A proline in a loop between two strands marks one side of this site on carbon monoxide dehydrogenase subunit G from Pseudomonadota, and helices supply most of the remaining surface. The binder is a helical minibinder of 84 residues. All structures here are predicted, and every verdict on binding is computed from them rather than measured.

Target sequence: MDLTGSYTIPAKQSAVWAALNDPDILKECIPGCETLSMLSETEFAATIVAKIGPLKARFTGRVELSEIDPDNGYRIRGEGSGGVAGFAKGGARVHLQGAGDGTVLTYEIEAQISGKLAQLGSRLITGVVNSMAEKFFTTLVSKVTLGGPTEDGSSNA

Starting binder: SNPNAGAYALQKYEGILKNPTALLEYMYGRMKDILKKGLSPENEKKVEKVLKEMKEWIKNPKDKSVEEIEKLIEKALDVAEEVQ

This is the structural model for those sequences.
Amino acid sequence: MDLTGSYTIPAKQSAVWAALNDPDILKECIPGCETLSMLSETEFAATIVAKIGPLKARFTGRVELSEIDPDNGYRIRGEGSGGVAGFAKGGARVHLQGAGDGTVLTYEIEAQISGKLAQLGSRLITGVVNSMAEKFFTTLVSKVTLGGPTEDGSSNA
Amino acid sequence: SNPNAGAYALQKYEGILKNPTALLEYMYGRMKDILKKGLSPENEKKVEKVLKEMKEWIKNPKDKSVEEIEKLIEKALDVAEEVQ
Repeated sequence: MDLTGSYTIPAKQSAVWAALNDPDILKECIPGCETLSMLSETEFAATIVAKIGPLKARFTGRVELSEIDPDNGYRIRGEGSGGVAGFAKGGARVHLQGAGDGTVLTYEIEAQISGKLAQLGSRLITGVVNSMAEKFFTTLVSKVTLGGPTEDGSSNA
Repeated sequence: SNPNAGAYALQKYEGILKNPTALLEYMYGRMKDILKKGLSPENEKKVEKVLKEMKEWIKNPKDKSVEEIEKLIEKALDVAEEVQ
């Protein structure tokens, strides 16, 4: 399953980049994230409960960051096991570009799921992945606009 | 990938994801499609049994807990995986 999208964020590119690399912000952005443990600067272990209507599927796995271009983007890759629910793997590519006073974030998400949950069909699974992506980026935007820029123009006193 | 197709698909499936009864009805349709593929008599009986249980729940959604709906959807998913 492939999903692409973009967000125009009213924050500087460096602020958006800092948020994307802040593990506390990332944990808040990931829907259903129960645990997030940083194994290194580029590796972390996570447990995520994905909700599909009344269904809950707990996935535990690892995520790795790669192709890191500071301020400009990176690639995320991961895989996780949900036991009886199945196995999921996927990734995202995130790119940031300055646009006036803000930042345009573009993303490409790949996801594959196997086992029991794959029986829901690819269209519904795409809907779930898109819902999770929307929540992630909506929360990210909130974090960079509400908690962010106190040390640049916002200290305006 | 097509912006218009993506927007339509998201709107349709957002409703299903938010409503346990809608998800059960969706899965009921999936199980009927599996039945149409031509299964062994034994597997056909397994799918038909789940379809009957799902139909009973669809008729009386107000009397059922979310946990009961979840278990029935999980049962349907197990059967779907087994027979395919």

At the start, binder helix 1 lays L10, Y13 and L17 along the target helix that carries R123, L124 and N130. Binder helix 2 meets target P54 through P20 and L23, and hydrogen-bonds to the target backbone through Y26 and R30. Binder helix 4 runs from target P54 and L55 across to target K116, Q119 and L120. This design is the initial running best.

Introduced into the running best, L to W at position 17 produces a predicted loss in binding. In helix 1, the leucine rests against target I52, L124, G127 and V128, and its backbone hydrogen-bonds to that of target G53. Tryptophan keeps all of this and also reaches target S131. No lost contact explains the result, though the larger ring may fit less comfortably. Leucine stays.

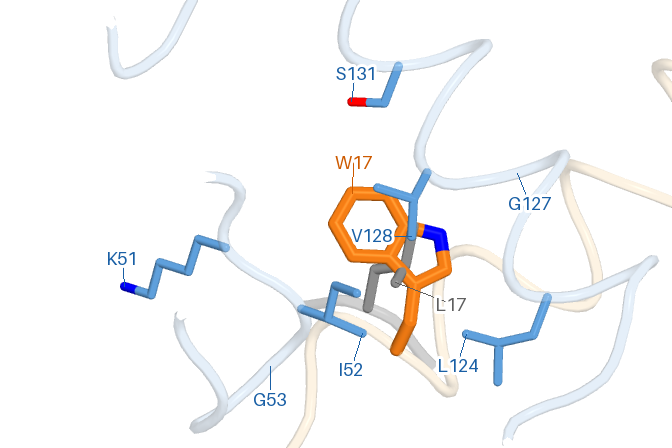
L to W at position 17, with the old side chain gray, the new one orange, and target residues including I52, L124, V128 and S131 blue. Here and below, any dashes link polar atoms that lie close in one sampled model; the text goes by what most predictions agree on, which may be fewer bonds.

What N to P at position 2 does to predicted binding, relative to the running best, is essentially nothing. The position lies in a loop at the binder's N terminus, where neither residue makes lasting contact with the target. The mutation is set aside.

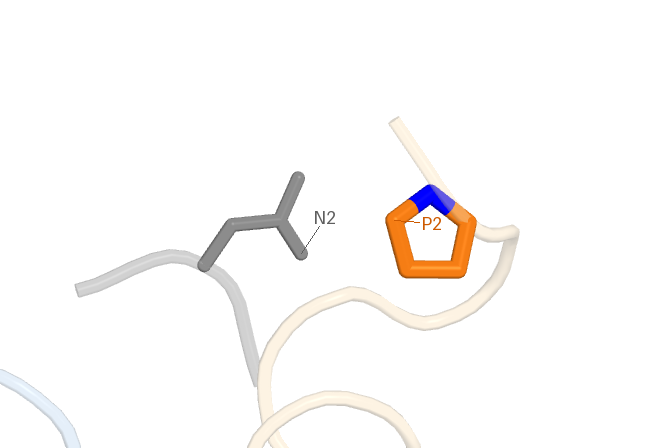
N to P at position 2, with the old binder laid onto the new pose and no target residue close enough to draw.

Put simply, L to A at position 23 is predicted to make this binder stick less tightly. The helix 2 leucine sits against target P54, which alanine only grazes. Elsewhere, binder L10 gains contact with target S131 and binder E70 loses target L55. A methyl group is probably too short to cover the nonpolar proline ring, and leucine is retained.

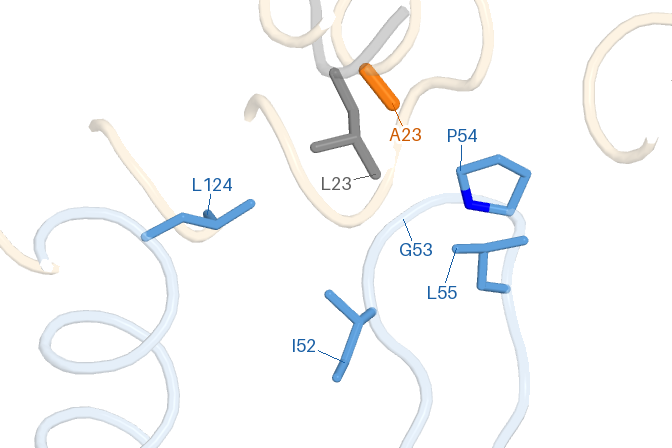
L to A at position 23, beside target G53, P54, L55 and L124.

Y to K at position 26 is evaluated for its effect on binding, and the computed call is strongly unfavorable. This helix 2 tyrosine leans on target L124 and hydrogen-bonds to the backbone of target L120. The lysine mutant cannot be placed reliably on the target, so its contacts are unknown. A flexible, charged chain is plausibly a poor substitute for a ring beside these leucines. Tyrosine stays.

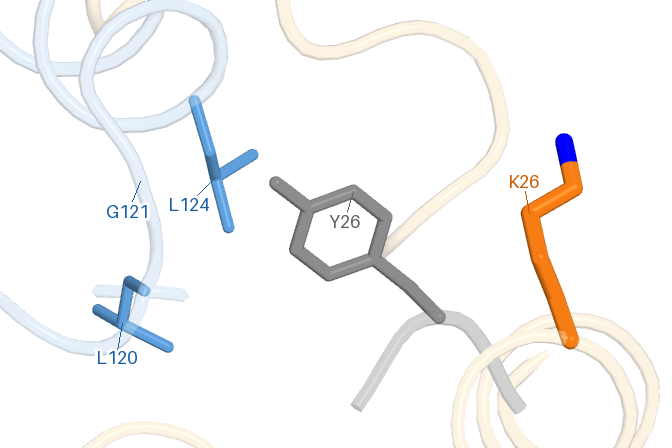
Y to K at position 26, laid onto the earlier design's pose near target L120, G121 and L124.

The model says E to Q at position 70 greatly weakens the interface. The glutamate, in helix 4, lies against target P54 and L55, whereas the mutant has no dependable bound arrangement. Glutamine keeps nearly the same shape while removing the negative charge, which suggests that the charge matters, although those two nonpolar neighbors do not explain why. The mutation is dropped.

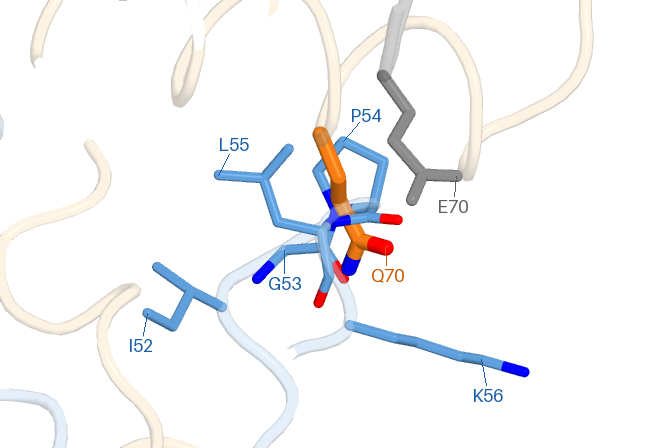
E to Q at position 70, overlaid on the earlier pose with target P54, L55 and K56.

Adding E to I at position 70 to the binder is expected to make binding much weaker. A hydrophobic side chain might seem a natural partner for target P54 and L55, yet this mutant also finds no convincing placement. Together with the glutamine result, this points to a need for the carboxylate that neither similar shape nor nonpolar surface meets. Glutamate remains.

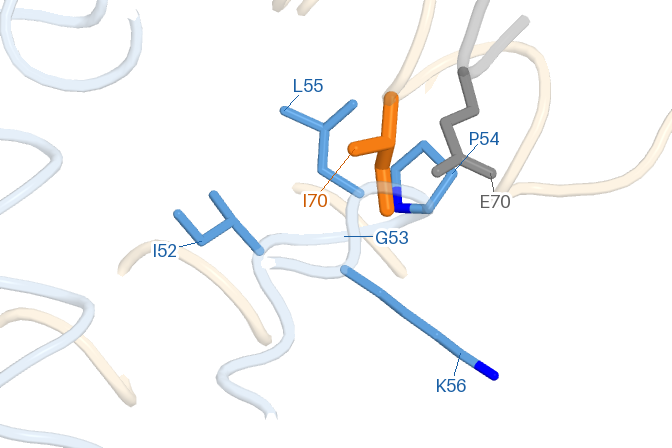
E to I at position 70, overlaid on the earlier pose with target I52, P54 and L55.

Introduced into the running best, L to K at position 77 produces a large loss in predicted binding. This helix 4 leucine nestles among target K116, Q119 and L120, and with lysine the binder's position becomes uncertain. The likely trouble is that a positive charge replaces hydrophobic packing right beside the target's own lysine. Leucine is kept.

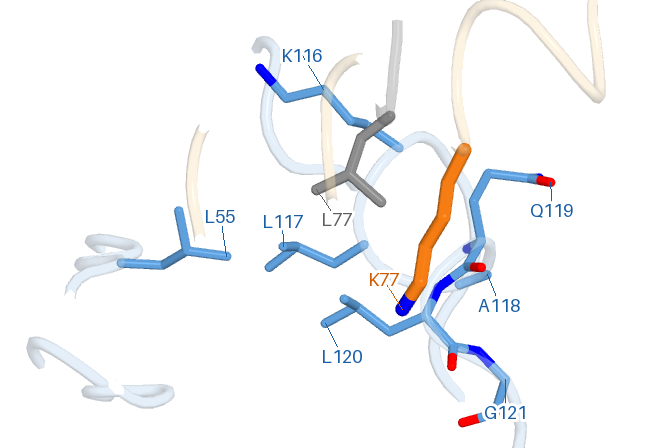
L to K at position 77, laid onto the earlier pose among target L55, K116, Q119 and L120.

What A to E at position 80 does to modelled binding is reduce it sharply. The alanine, about a turn further along helix 4, sits against target Q119. The mutant yields no trustworthy complex to inspect, but if the helix lies close enough for a methyl group to touch, there may be little room for a longer, charged side chain. Alanine stays.

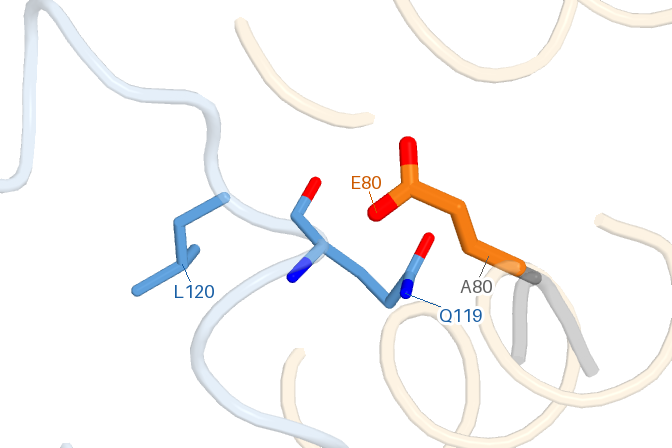
A to E at position 80, laid onto the earlier pose beside target Q119 and L120.

Put simply, D to Q at position 78 loosens the binder's predicted hold. The helix 4 aspartate forms a salt bridge with target K116, and glutamine touches that lysine without pairing with its charge. Binder M27 gains contact with target L120, while binder L10 loses target N130 and binder E81 loses target Q119. The missing salt bridge is the simplest explanation, and aspartate is retained.

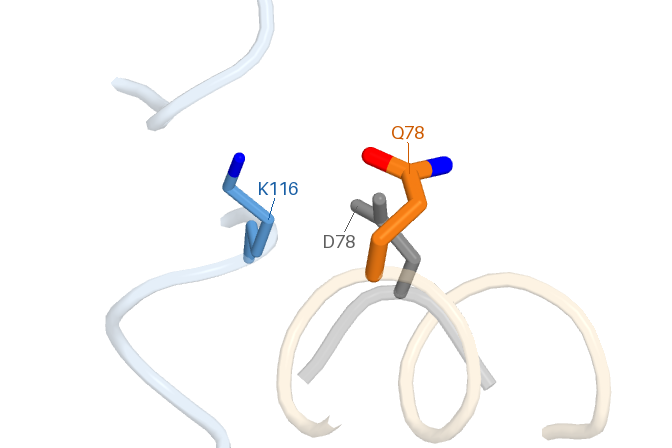
D to Q at position 78, next to target K116.

Q to K at position 11 is evaluated against the running best, and the computed call is favorable. The helix 1 glutamine has no consistent partner on the target, but lysine forms a salt bridge with target E134. In the starting design that glutamate lies close to binder E14, so the added positive charge may also ease a repulsion. The gain comes despite loss of the backbone hydrogen bond between binder L17 and target G53. This mutant becomes the running best.

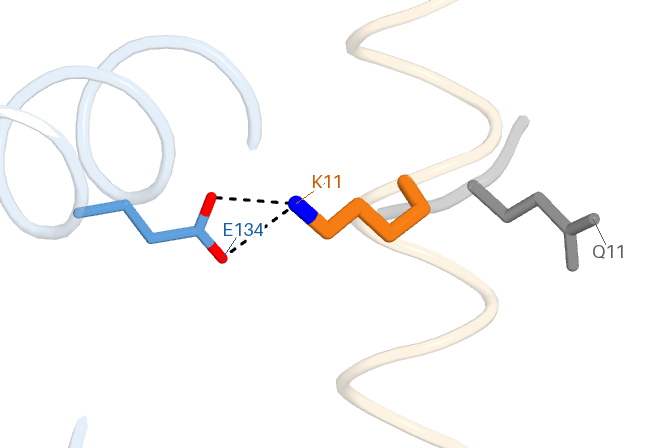
Q to K at position 11, next to target E134.

The model says that L to Y at position 10, E to R at position 70 and A to S at position 80 together severely weaken the interface. Beforehand, binder L10 touches target T126 and N130, binder E70 touches target P54, and binder A80 touches target Q119. The mutant has no reliable placement. Charge reversal at position 70 is a reasonable suspect, given the earlier replacements there, but this mutant does not isolate it. The set is discarded.

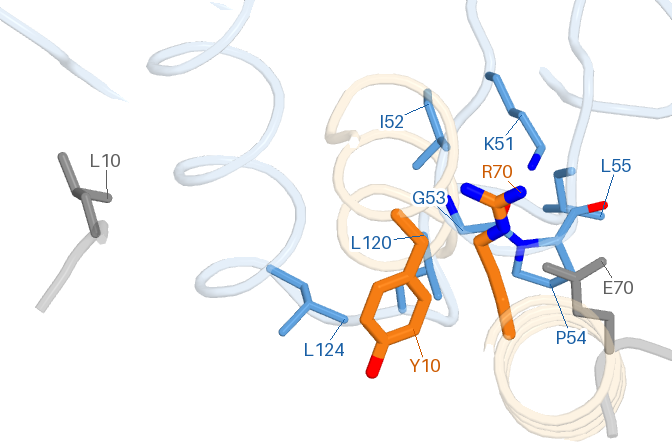
L to Y at position 10 and E to R at position 70, overlaid on the earlier pose with target K51, P54, L55 and L124.

Adding P to I at position 61 to the binder is expected to make binding tighter. The position is in helix 3, and neither residue holds a contact with the target, so the interface offers no explanation. Replacing proline restores a backbone NH and might help the binder's own fold, though that is conjecture. The mutation joins K11 in the running best.

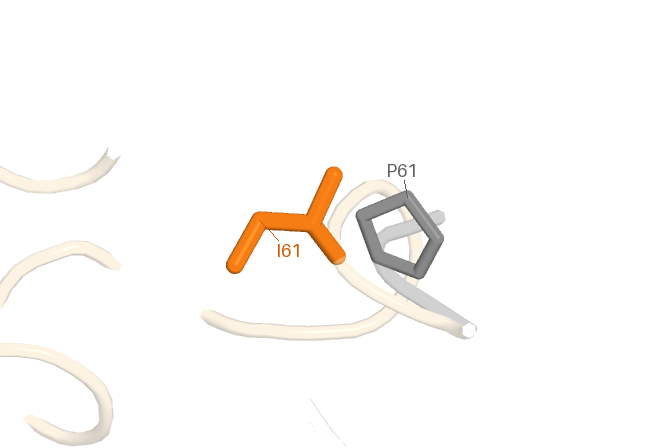
P to I at position 61, with no target residue near enough to draw.

Introduced into the running best, A to F at position 80 produces a large predicted loss in binding. Alanine fits against target Q119, while the phenylalanine mutant cannot be positioned with confidence. A charged replacement and an aromatic one have now both fared badly here, which makes size the likely common problem. The mutation is dropped.

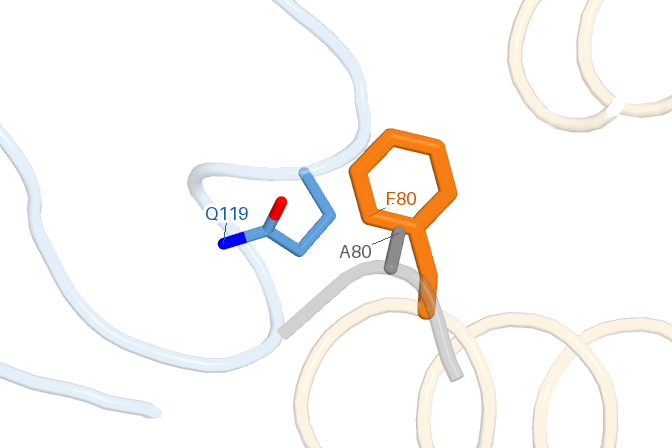
A to F at position 80, beside target Q119.

What A to S at position 80 does to predicted binding is essentially nothing. Serine preserves the contact with target Q119 and adds a hydrogen bond to it. This fits a position that accepts small side chains, and the new bond may simply repay the cost of taking a hydroxyl out of water. It also makes serine an unlikely sole cause of the earlier triple mutant's loss. The running best keeps alanine.

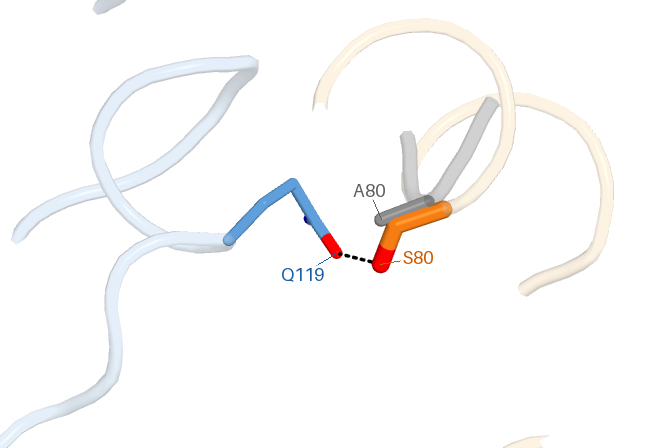
A to S at position 80, beside target Q119.

Put simply, N to P at position 2, now tried alongside binder K11 and I61, leaves the binder predicted to stick just as before. Neither asparagine nor proline engages the target from this loop, and the running best is unchanged.

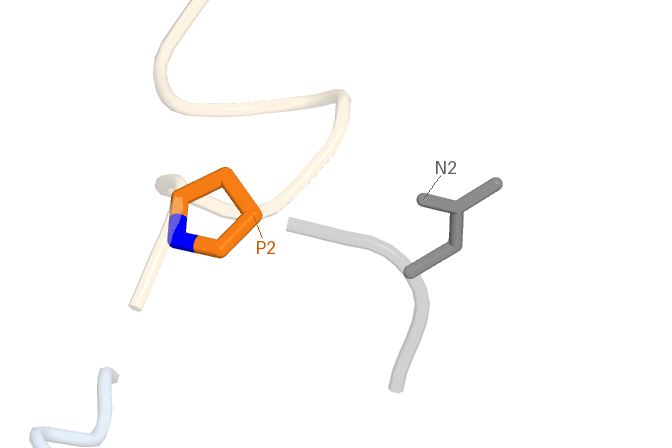
N to P at position 2, with the old binder superimposed on the new pose and no target residue within drawing range.

L to Y at position 23, E to D at position 74 and D to Y at position 78 are evaluated together, and the computed call is strongly unfavorable. In the running best, binder L23 only brushes target G53, P54 and L124. Binder E74 lies against target L55, and both it and binder D78 form salt bridges with target K116. The mutant's placement is too uncertain to read. Shortening one acid and removing the other plausibly disrupts that pairing, but the bulkier residue at position 23 could also contribute. None is kept.

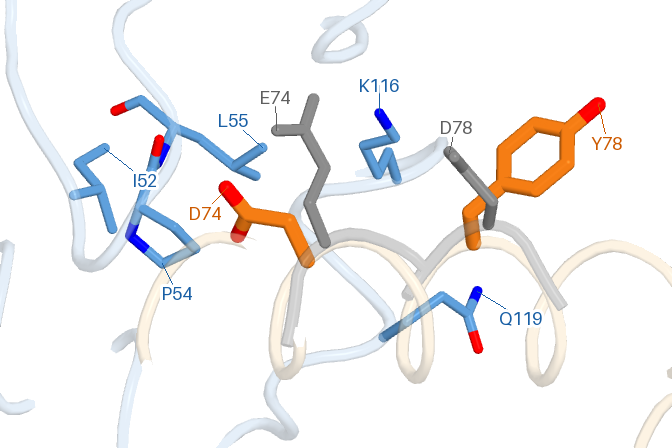
E to D at position 74 and D to Y at position 78, laid onto the earlier pose with target P54, L55, K116 and Q119.

The model says that N to P at position 2, R to S at position 30 and A to S at position 80 together strengthen the interface. Position 2 still has no partner, and binder S80 again adds a hydrogen bond to target Q119. In helix 2, binder R30 bonds to the backbone of target Q119, whereas serine makes no lasting contact. Hydrogen bonds from binder E14 and Y26 to the target backbone, at S131 and L120 respectively, also disappear. The other two mutations are neutral alone, which hints at position 30, but it is never tested separately and the contacts do not explain the gain. All three are carried forward.

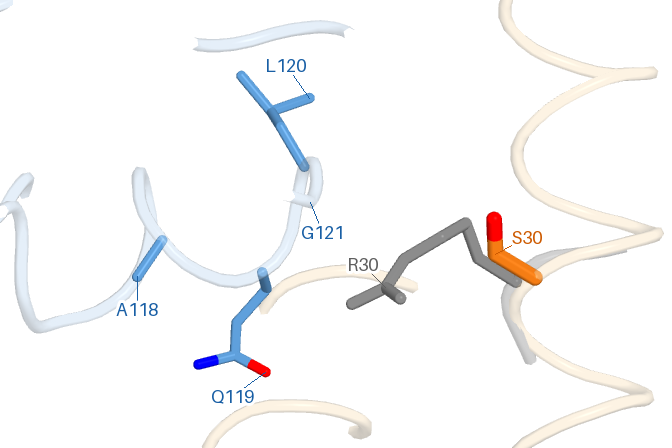
R to S at position 30, near target A118, Q119, L120 and G121.

That mutant is the best design overall. It differs from the start by P2, K11, S30, I61 and S80, has a confidently modelled interface, and is predicted to bind far better than the starting binder.

Final binder: SPPNAGAYALKKYEGILKNPTALLEYMYGSMKDILKKGLSPENEKKVEKVLKEMKEWIKNIKDKSVEEIEKLIEKALDVSEEVQ

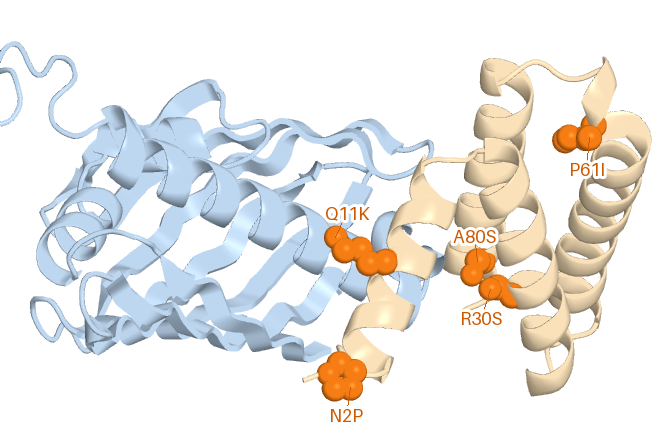
The whole final complex, with the target pale blue, the binder pale orange and the side chains that differ from the start as orange spheres.

The predictions favor a binder that covers the target's nonpolar patches and complements the charges around them. In the final model, binder Y13, I16, L17 and Y26 gather on target L124, binder M27 and L77 meet target L120, and binder I73 covers target P54. Leucine is preferred to the alternatives tried at binder positions 17, 23 and 77, and tyrosine to lysine at 26.

For charge, the predictions favor lysine at binder position 11 opposite target E134, acids at 74 and 78 around target K116, and glutamate at 70, which pairs with target K51 in the final model. Of these, only position 74 lacks a test of its own. Binder position 80, facing target Q119, does best with a small residue, alanine or serine. Binder I61 and S30 are worth keeping, though neither has a steady target contact. The changes the predictions warn against are removing the charge at binder position 70 or 78, putting lysine at 26 or 77, trimming 23 to alanine, and adding bulk at 17 or 80.